The target is a nucleotidyltransferase substrate binding subunit from Desulfobacterales, or possibly one domain of it. Its binding site is mostly helical and mixes nonpolar patches with charged side chains.

Target sequence: MEIDRQRIETYLDEIANEAMIIRSALEKSNEDIAKSPLVLRGLKYSIVLISEAIANVLQHILAKKNHVSISGYTQCFTKAKDHNIISEKLFDQLKPFSSFRNMLVHQYWRIDDKIFLANLREGIDDFQLFIKEILEIVLAND

Starting minibinder: MDERTIEKLEKFLRLARELLESSGDDPEVVFYLRGAINTVVRAFVRLLKNAGNKEAYEEDERRFVRFLDYGIDFLKFLLEEARGR

The two are predicted to dock like this:
């Protein structure tokens, strides 16, 4: 009742769609990606979109289920972990992407592309894990 | 939806058309342009679906504006990249 399931599912679909775009781009080697400003910028764009959707999911659940307000993207992962919305494992794996989102929106010149790509390859499966963990919460509250 | 949001949508569409005209034969450009258009259209469709729910509509409109801004910045970059080649 309090959680708007269709809204959550829409956000999760956005994450899934952008994760598919990332996987397609990651078929290239890091060396080839580094030589393609278009592909690299596309990956960064997808991360901004995924991070926005993840924050929207977590903000919605925290507000409706836990009555907690979030003021920043970094805090949404910490609060979601503290309230058992996501596992500690998932929290640790997603934490770098909140930092990248803030840099991509506010301080794009500070991004080390080598570190960005390494974290992206290591964490690409974690977006699917996030979708799974959120669906378990949404279905449990039905 | 206010006039400034409509102007942003028009700007996004102009950038998309300009990019297709300049780089429509480049499959990587088309791939990312299609993704950006899909993102903006999906956000717009959700906004329309919530037109009868004031609170949901206002939230979806704020999201739509953010996605327009992200999309505009992305398409501007793609155009600058194409012109610098």
């Amino acid at each position: 009742m309090e959680i708007d399931r269709q809204r959550i599912e829409t956000y999760l679909d956005e994450i899934a769609n952008e994760a598919m775009i990332i996987r397609s781009a990651l078929e290239k080697s890091n060396e080839d990606i580094a030589k393609s400003p278009l592909v690299l910028r596309g990956l960064k764009y997808s991360i901004v979109l995924i991070s926005e959707a993840i924050a929207n999911v977590l903000q919605h659940i925290l507000a409706k289920k836990n009555h907690v307000s979030i003021s920043g993207y970094t805090q949404c992962f910490t609060k979601a972990k503290d309230h058992n919305i996501i596992s500690e494992k998932l929290f640790d794996q997603l934490k770098p992407f909140s930092s990248f989102r803030n840099m991509l929106v506010h301080q794009y010149w500070r991004i080390d592309d080598k570190i960005f790509l390494a974290n992206l390859r290591e964490g690409i499966d974690d977006f699917q894990l996030f979708i799974k963990e959120i669906l378990e919460i949404v279905l449990a509250n039905d | 939806m206010d006039e400034r949001t409509i102007e942003k949508l028009e700007k996004f569409l102009r950038l998309a058309r300009e990019l297709l005209e300049s780089s429509g034969d480049d499959p990587e450009v088309v791939f990312y342009l299609r993704g950006a258009i899909n993102t903006v259209v999906r956000a717009f469709v959700r906004l329309l679906k919530n037109a009868g729910n004031k609170e949901a509509y206002e939230e979806d409109e704020r999201r739509f504006v953010r996605f327009l801004d992200y999309g505009i910045d992305f398409l501007k970059f793609l155009l600058e990249e194409a012109r610098g080649r």

The binder presents its second and third helices to this site. All structures and outcomes here are computed, with none measured in an experiment.

What happens in the first round, with proline in place of the binder's Lys54, lysine in place of Ala56 and tyrosine in place of Glu81, all in the third helix? The design ranks better and becomes the current lead. Lys56 forms a salt bridge with the target's Asp4, while position 81 trades the target's Pro37 for Leu38, a suitable nonpolar partner for a ring. Position 54 makes no lasting contact either way. No swap can be credited alone.

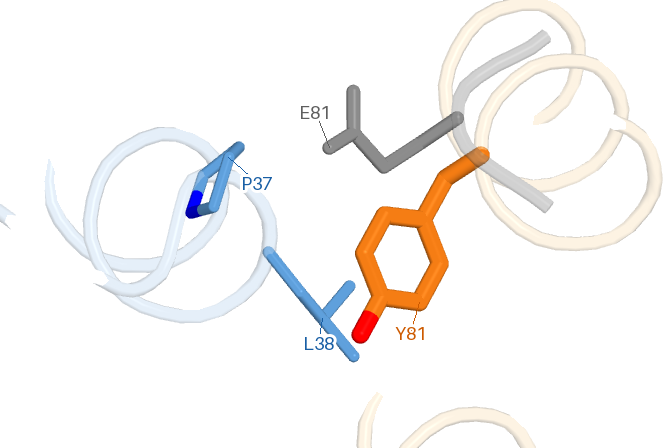
Tyrosine in place of Glu81 near the target's Pro37 and Leu38, with the old side chain gray, the new one orange and the target blue. Each close-up shows one of several predicted models, with close polar atoms joined by dashes; some don't hold up in repeat predictions, and the text doesn't count them.

How does the lead fare with aspartate in place of Glu28 and glutamine in place of Arg42, in the second helix, plus isoleucine in place of Arg66, in the third? Predicted binding is far weaker. Uncharged Ile66 still rests against the target's Glu52 but loses the salt bridge, a plausible cost. Asp28 only grazes the target's Leu38, and Gln42 gives up a faint contact with its Asn17.

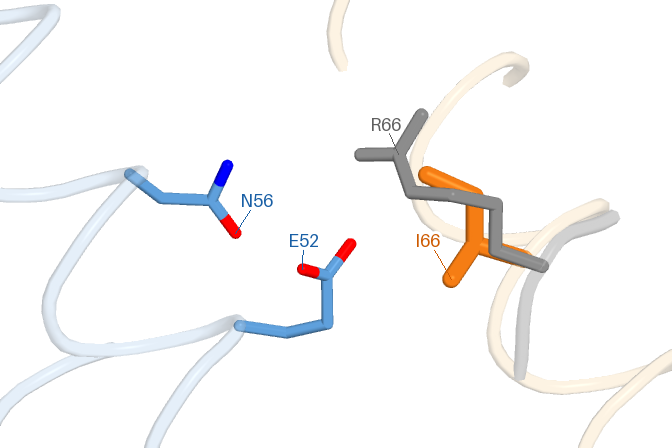
Isoleucine in place of Arg66, with the target's Glu52 and Asn56.

What about glycine in place of Glu28 alone? It comes out ahead in the prediction and is carried forward. Most packing against the target's Leu38 disappears, as does the salt bridge from binder Arg46 to target Asp4, so the contacts do not explain the gain.

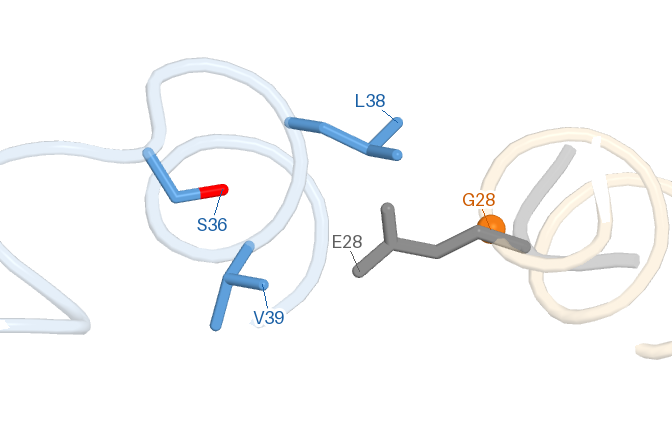
Glycine in place of Glu28, with the target's Ser36, Leu38 and Val39.

What follows from lysine in place of Arg46, tyrosine in place of Phe74 and aspartate in place of Tyr81? The design ranks far worse, with no reliable placement on the target. In the lead, Arg46 hydrogen-bonds to the target's Thr10, and Phe74 lies against its Arg41, Gly42 and Tyr45. An added hydroxyl may crowd that surface, and aspartate seems ill suited to replace a ring beside the target's Leu38.

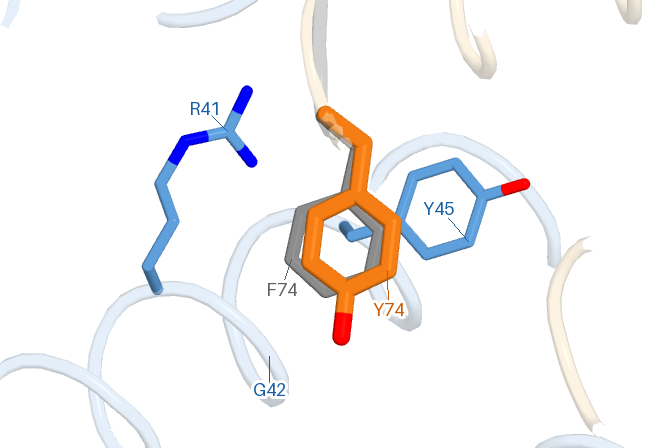
Tyrosine in place of Phe74, overlaid on the earlier pose with the target's Arg41, Gly42 and Tyr45.

Does histidine in place of Phe67, in the third helix, matter? Predicted binding is about the same, so the lead stays. Phenylalanine packs against the target's Leu49 and Glu52, whereas the smaller, more polar ring only brushes Leu49 and Glu14. A new hydrogen bond from binder Thr39 to target Glu18 may help compensate.

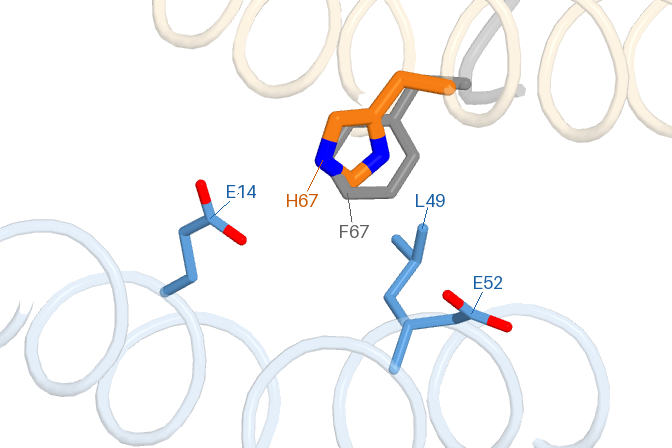
Histidine in place of Phe67, with the target's Glu14, Leu49 and Glu52.

How do isoleucine in place of Tyr32, leucine in place of Arg42 and phenylalanine in place of Tyr70 perform? Together they are predicted to weaken binding greatly, and the pose becomes uncertain. Tyr32 covers the target's Leu38 and Gly42, while Tyr70 sits against its Val48 and Val105 and hydrogen-bonds to Glu52. Phenylalanine cannot make that bond, though the other swaps may share the blame.

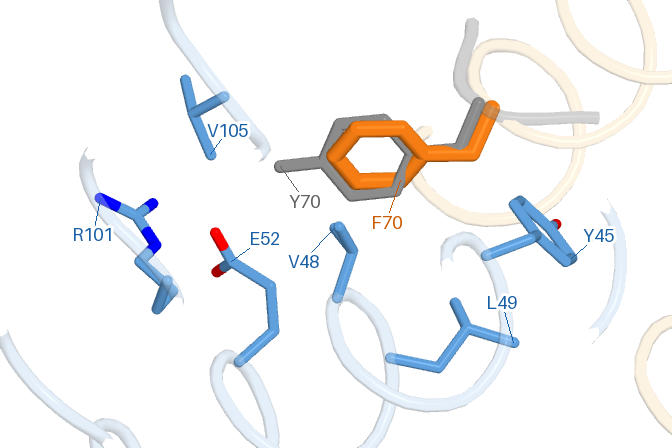
Phenylalanine in place of Tyr70, with the target's Tyr45, Val48, Leu49, Glu52, Arg101 and Val105.

And phenylalanine in place of Ala36, tyrosine in place of Phe74 and arginine in place of Tyr81? This set falls far behind in the prediction, without a dependable pose. Ala36, in the second helix, meets the target's Tyr45, as does Phe74, so enlarging both may overfill the space. Arginine also puts a charge where a ring met the target's Leu38.

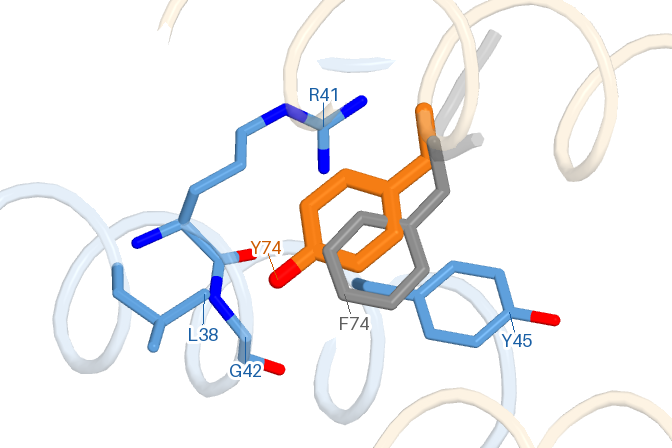
Tyrosine in place of Phe74, overlaid on the earlier pose with the target's Leu38, Arg41, Gly42 and Tyr45.

What comes of methionine in place of Phe74, tyrosine in place of Phe77 and histidine in place of Tyr81? The variant ranks far worse and cannot be placed with confidence. These third-helix rings cover the target's Pro37, Leu38, Arg41, Gly42 and Tyr45. One becomes a flexible chain and the others more polar, which may spoil the fit.

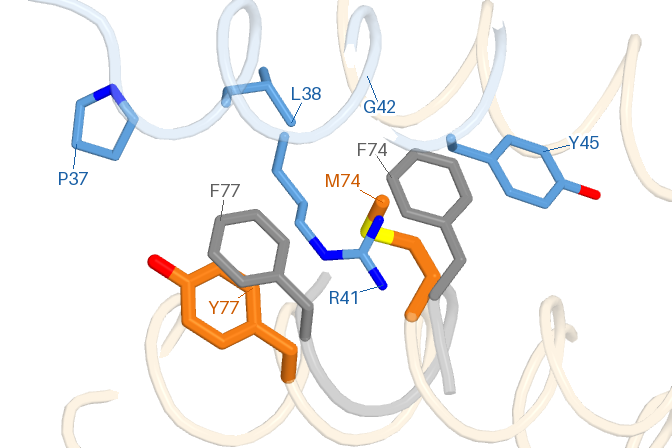
Methionine in place of Phe74 and tyrosine in place of Phe77, overlaid on the earlier pose with the target's Pro37, Leu38, Arg41, Gly42 and Tyr45.

What does leucine in place of Ala36 do by itself? It is expected to hurt badly, leaving no clear binding arrangement. Alanine's methyl group rests on the target's Tyr45. With both leucine and the earlier phenylalanine faring poorly, there seems to be little spare room here.

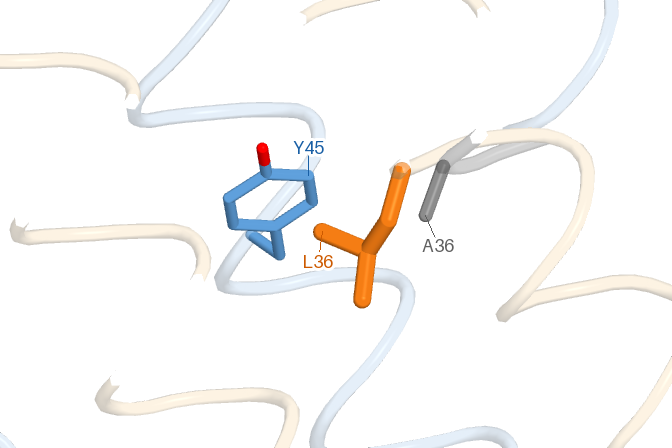
Leucine in place of Ala36, with the target's Tyr45.

How about leucine in place of Tyr32, histidine in place of Arg63 and arginine in place of Tyr81? Predicted binding is much weaker, and the pose is unresolved. Third-helix Arg63 lies against the target's Tyr11, forms a salt bridge with Glu14 and hydrogen-bonds to Asn56. Shorter, mostly neutral histidine probably cannot do all that, but two rings beside the target's Leu38 vanish too.

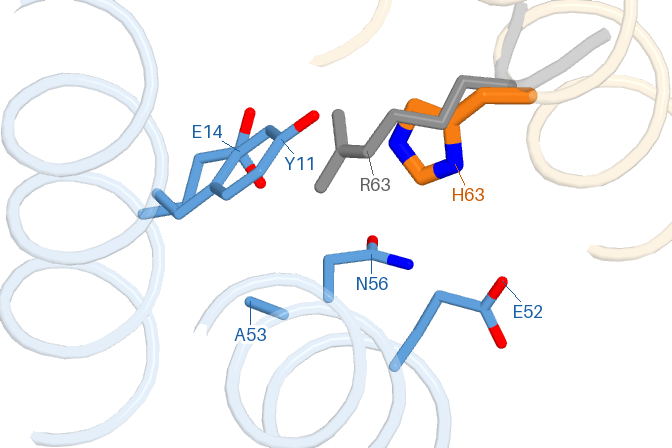
Histidine in place of Arg63, overlaid on the earlier pose with the target's Tyr11, Glu14, Glu52, Ala53 and Asn56.

What is the effect of lysine in place of Arg42? The ranking hardly moves, and the lead is kept. Both side chains are positive and merely skim the target's Asn17, suggesting a peripheral position.

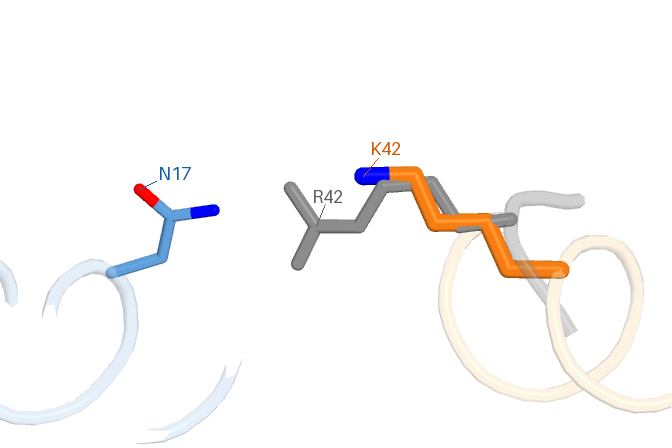
Lysine in place of Arg42, with the target's Asn17.

What if lysine in place of Arg42 joins leucine in place of Val30 and alanine in place of Arg62? The prediction is again level with the lead, which stays. Positions 30 and 62 have no lasting target contact before or after. A salt bridge appears between binder Glu55 and target Lys64, without evident benefit.

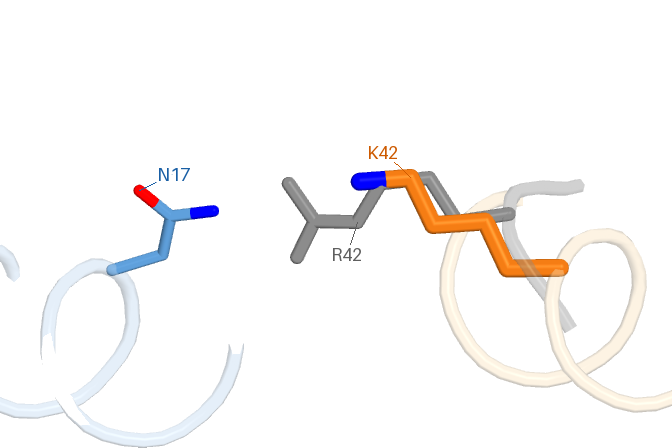
Lysine in place of Arg42 in the combined variant, with the target's Asn17.

Where do lysine in place of Phe67, methionine in place of Phe74 and leucine in place of Tyr81 leave the design? It comes out far behind in the prediction, with no trustworthy pose. Flexible or branched chains may poorly replace the flat rings that met the target's Leu49, Tyr45 and Leu38, respectively, though their separate effects are unknown.

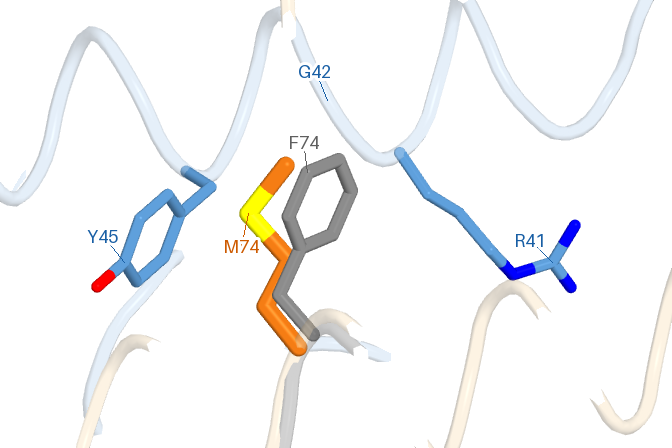
Methionine in place of Phe74, with the target's Arg41, Gly42 and Tyr45.

How does the third helix take methionine in place of Arg63, asparagine in place of Arg66 and glutamine in place of Phe77? The design ranks worse. Met63 packs against the target's Tyr11, Glu52 and Asn56 but loses the salt bridge to Glu14, and Asn66 offers Glu52 a hydrogen bond instead of a charge pair. Gln77 leaves the target's Pro37 and Leu38 and scarcely reaches Arg41. Lost charge pairing and lost packing could both contribute.

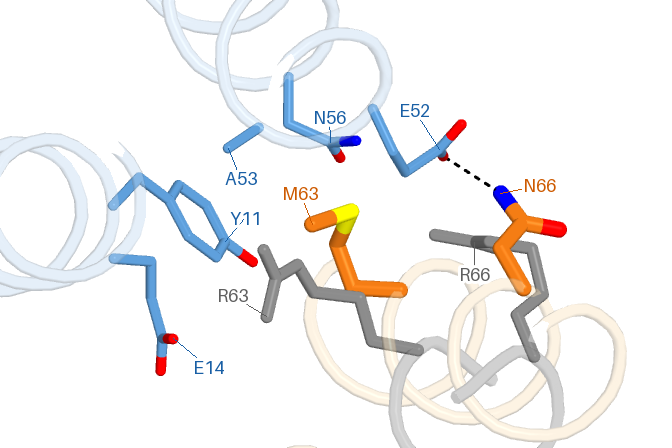
Methionine in place of Arg63 and asparagine in place of Arg66, with the target's Tyr11, Glu14, Glu52, Ala53 and Asn56.

What about proline in place of Phe77? It is predicted to weaken binding sharply, with the pose in doubt. The ring covering the target's Pro37, Leu38 and Arg41 is gone, and proline, lacking a backbone amide hydrogen, may also bend the helix.

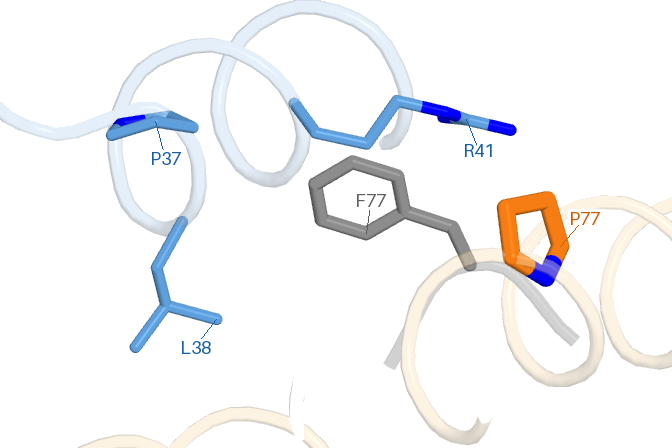
Proline in place of Phe77, overlaid on the earlier pose with the target's Pro37, Leu38 and Arg41.

How does histidine in place of Tyr81 fare alone? It ranks far worse. Both rings pack against the target's Leu38, so the contacts leave the drop unexplained. Sensitivity here may also have affected the earlier combinations that replaced Tyr81.

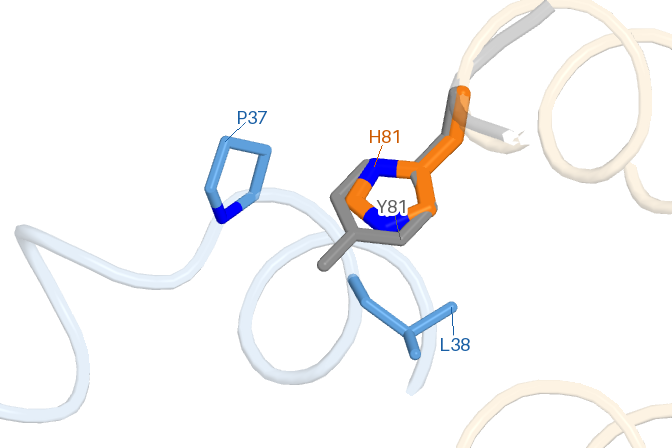
Histidine in place of Tyr81, with the target's Pro37 and Leu38.

What happens with methionine in place of Phe31, histidine in place of Gly35 and histidine in place of Arg46, all in the second helix? Predicted binding is stronger, and this becomes the lead. Met31 lets go of the target's Ile21, but His35 takes up that contact, packs on Tyr45 and hydrogen-bonds to Glu18, where glycine made no lasting contact. His46 trades the target's Thr10 for packing and hydrogen bonds with Arg7 and Tyr11. Polar rings plausibly suit these mixed surfaces, although no swap is isolated.

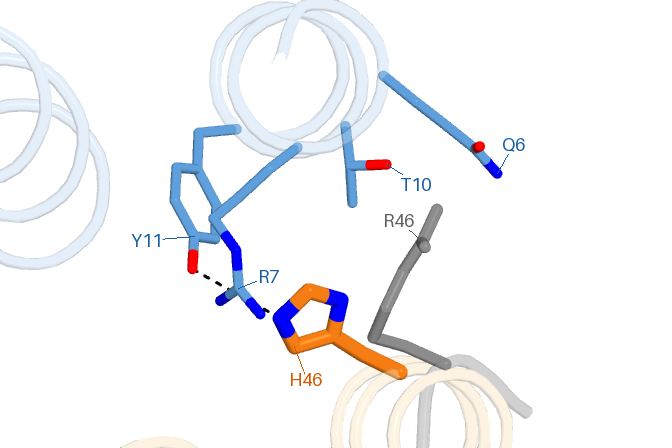
Histidine in place of Arg46, with the target's Gln6, Arg7, Thr10 and Tyr11.

This design is the best overall, ranking far better than the start with a confidently predicted interface. It carries Gly28, Met31, His35, His46, Pro54, Lys56 and Tyr81.

Final sequence: MDERTIEKLEKFLRLARELLESSGDDPGVVMYLRHAINTVVRAFVHLLKNAGNPEKYEEDERRFVRFLDYGIDFLKFLLEYARGR

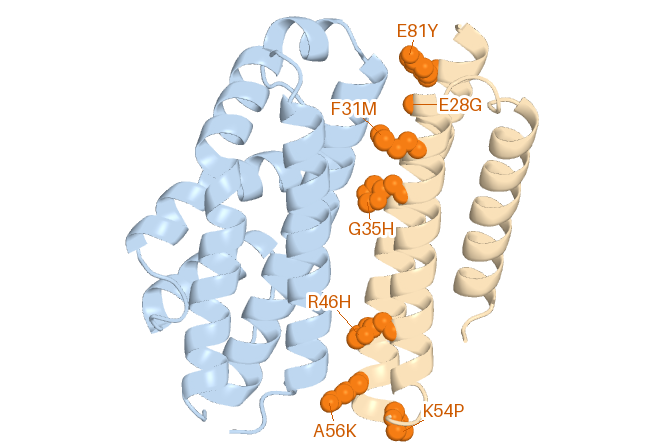
The final complex, with the target pale blue, the binder pale orange and side chains that differ from the start as orange spheres.

What does this target want from a binder? The predictions favor aromatic cover from binder Tyr32, Phe74, Phe77 and Tyr81 across the target's Pro37 to Tyr45 stretch, with a small alanine at binder position 36. They favor Arg63 and Arg66 opposite the target's Glu14 and Glu52, and Tyr70 for both packing and hydrogen bonding. The best design also sets His35 by the target's Glu18, His46 by Tyr11, Lys56 by Asp4 and Asp60 by Arg7. Much of this rests on grouped swaps. The clearest things to avoid in the binder are bulk at 36, proline at 77 and histidine at 81, while glycine at 28 is expected to help, and lysine at 42 or histidine at 67 appears tolerated.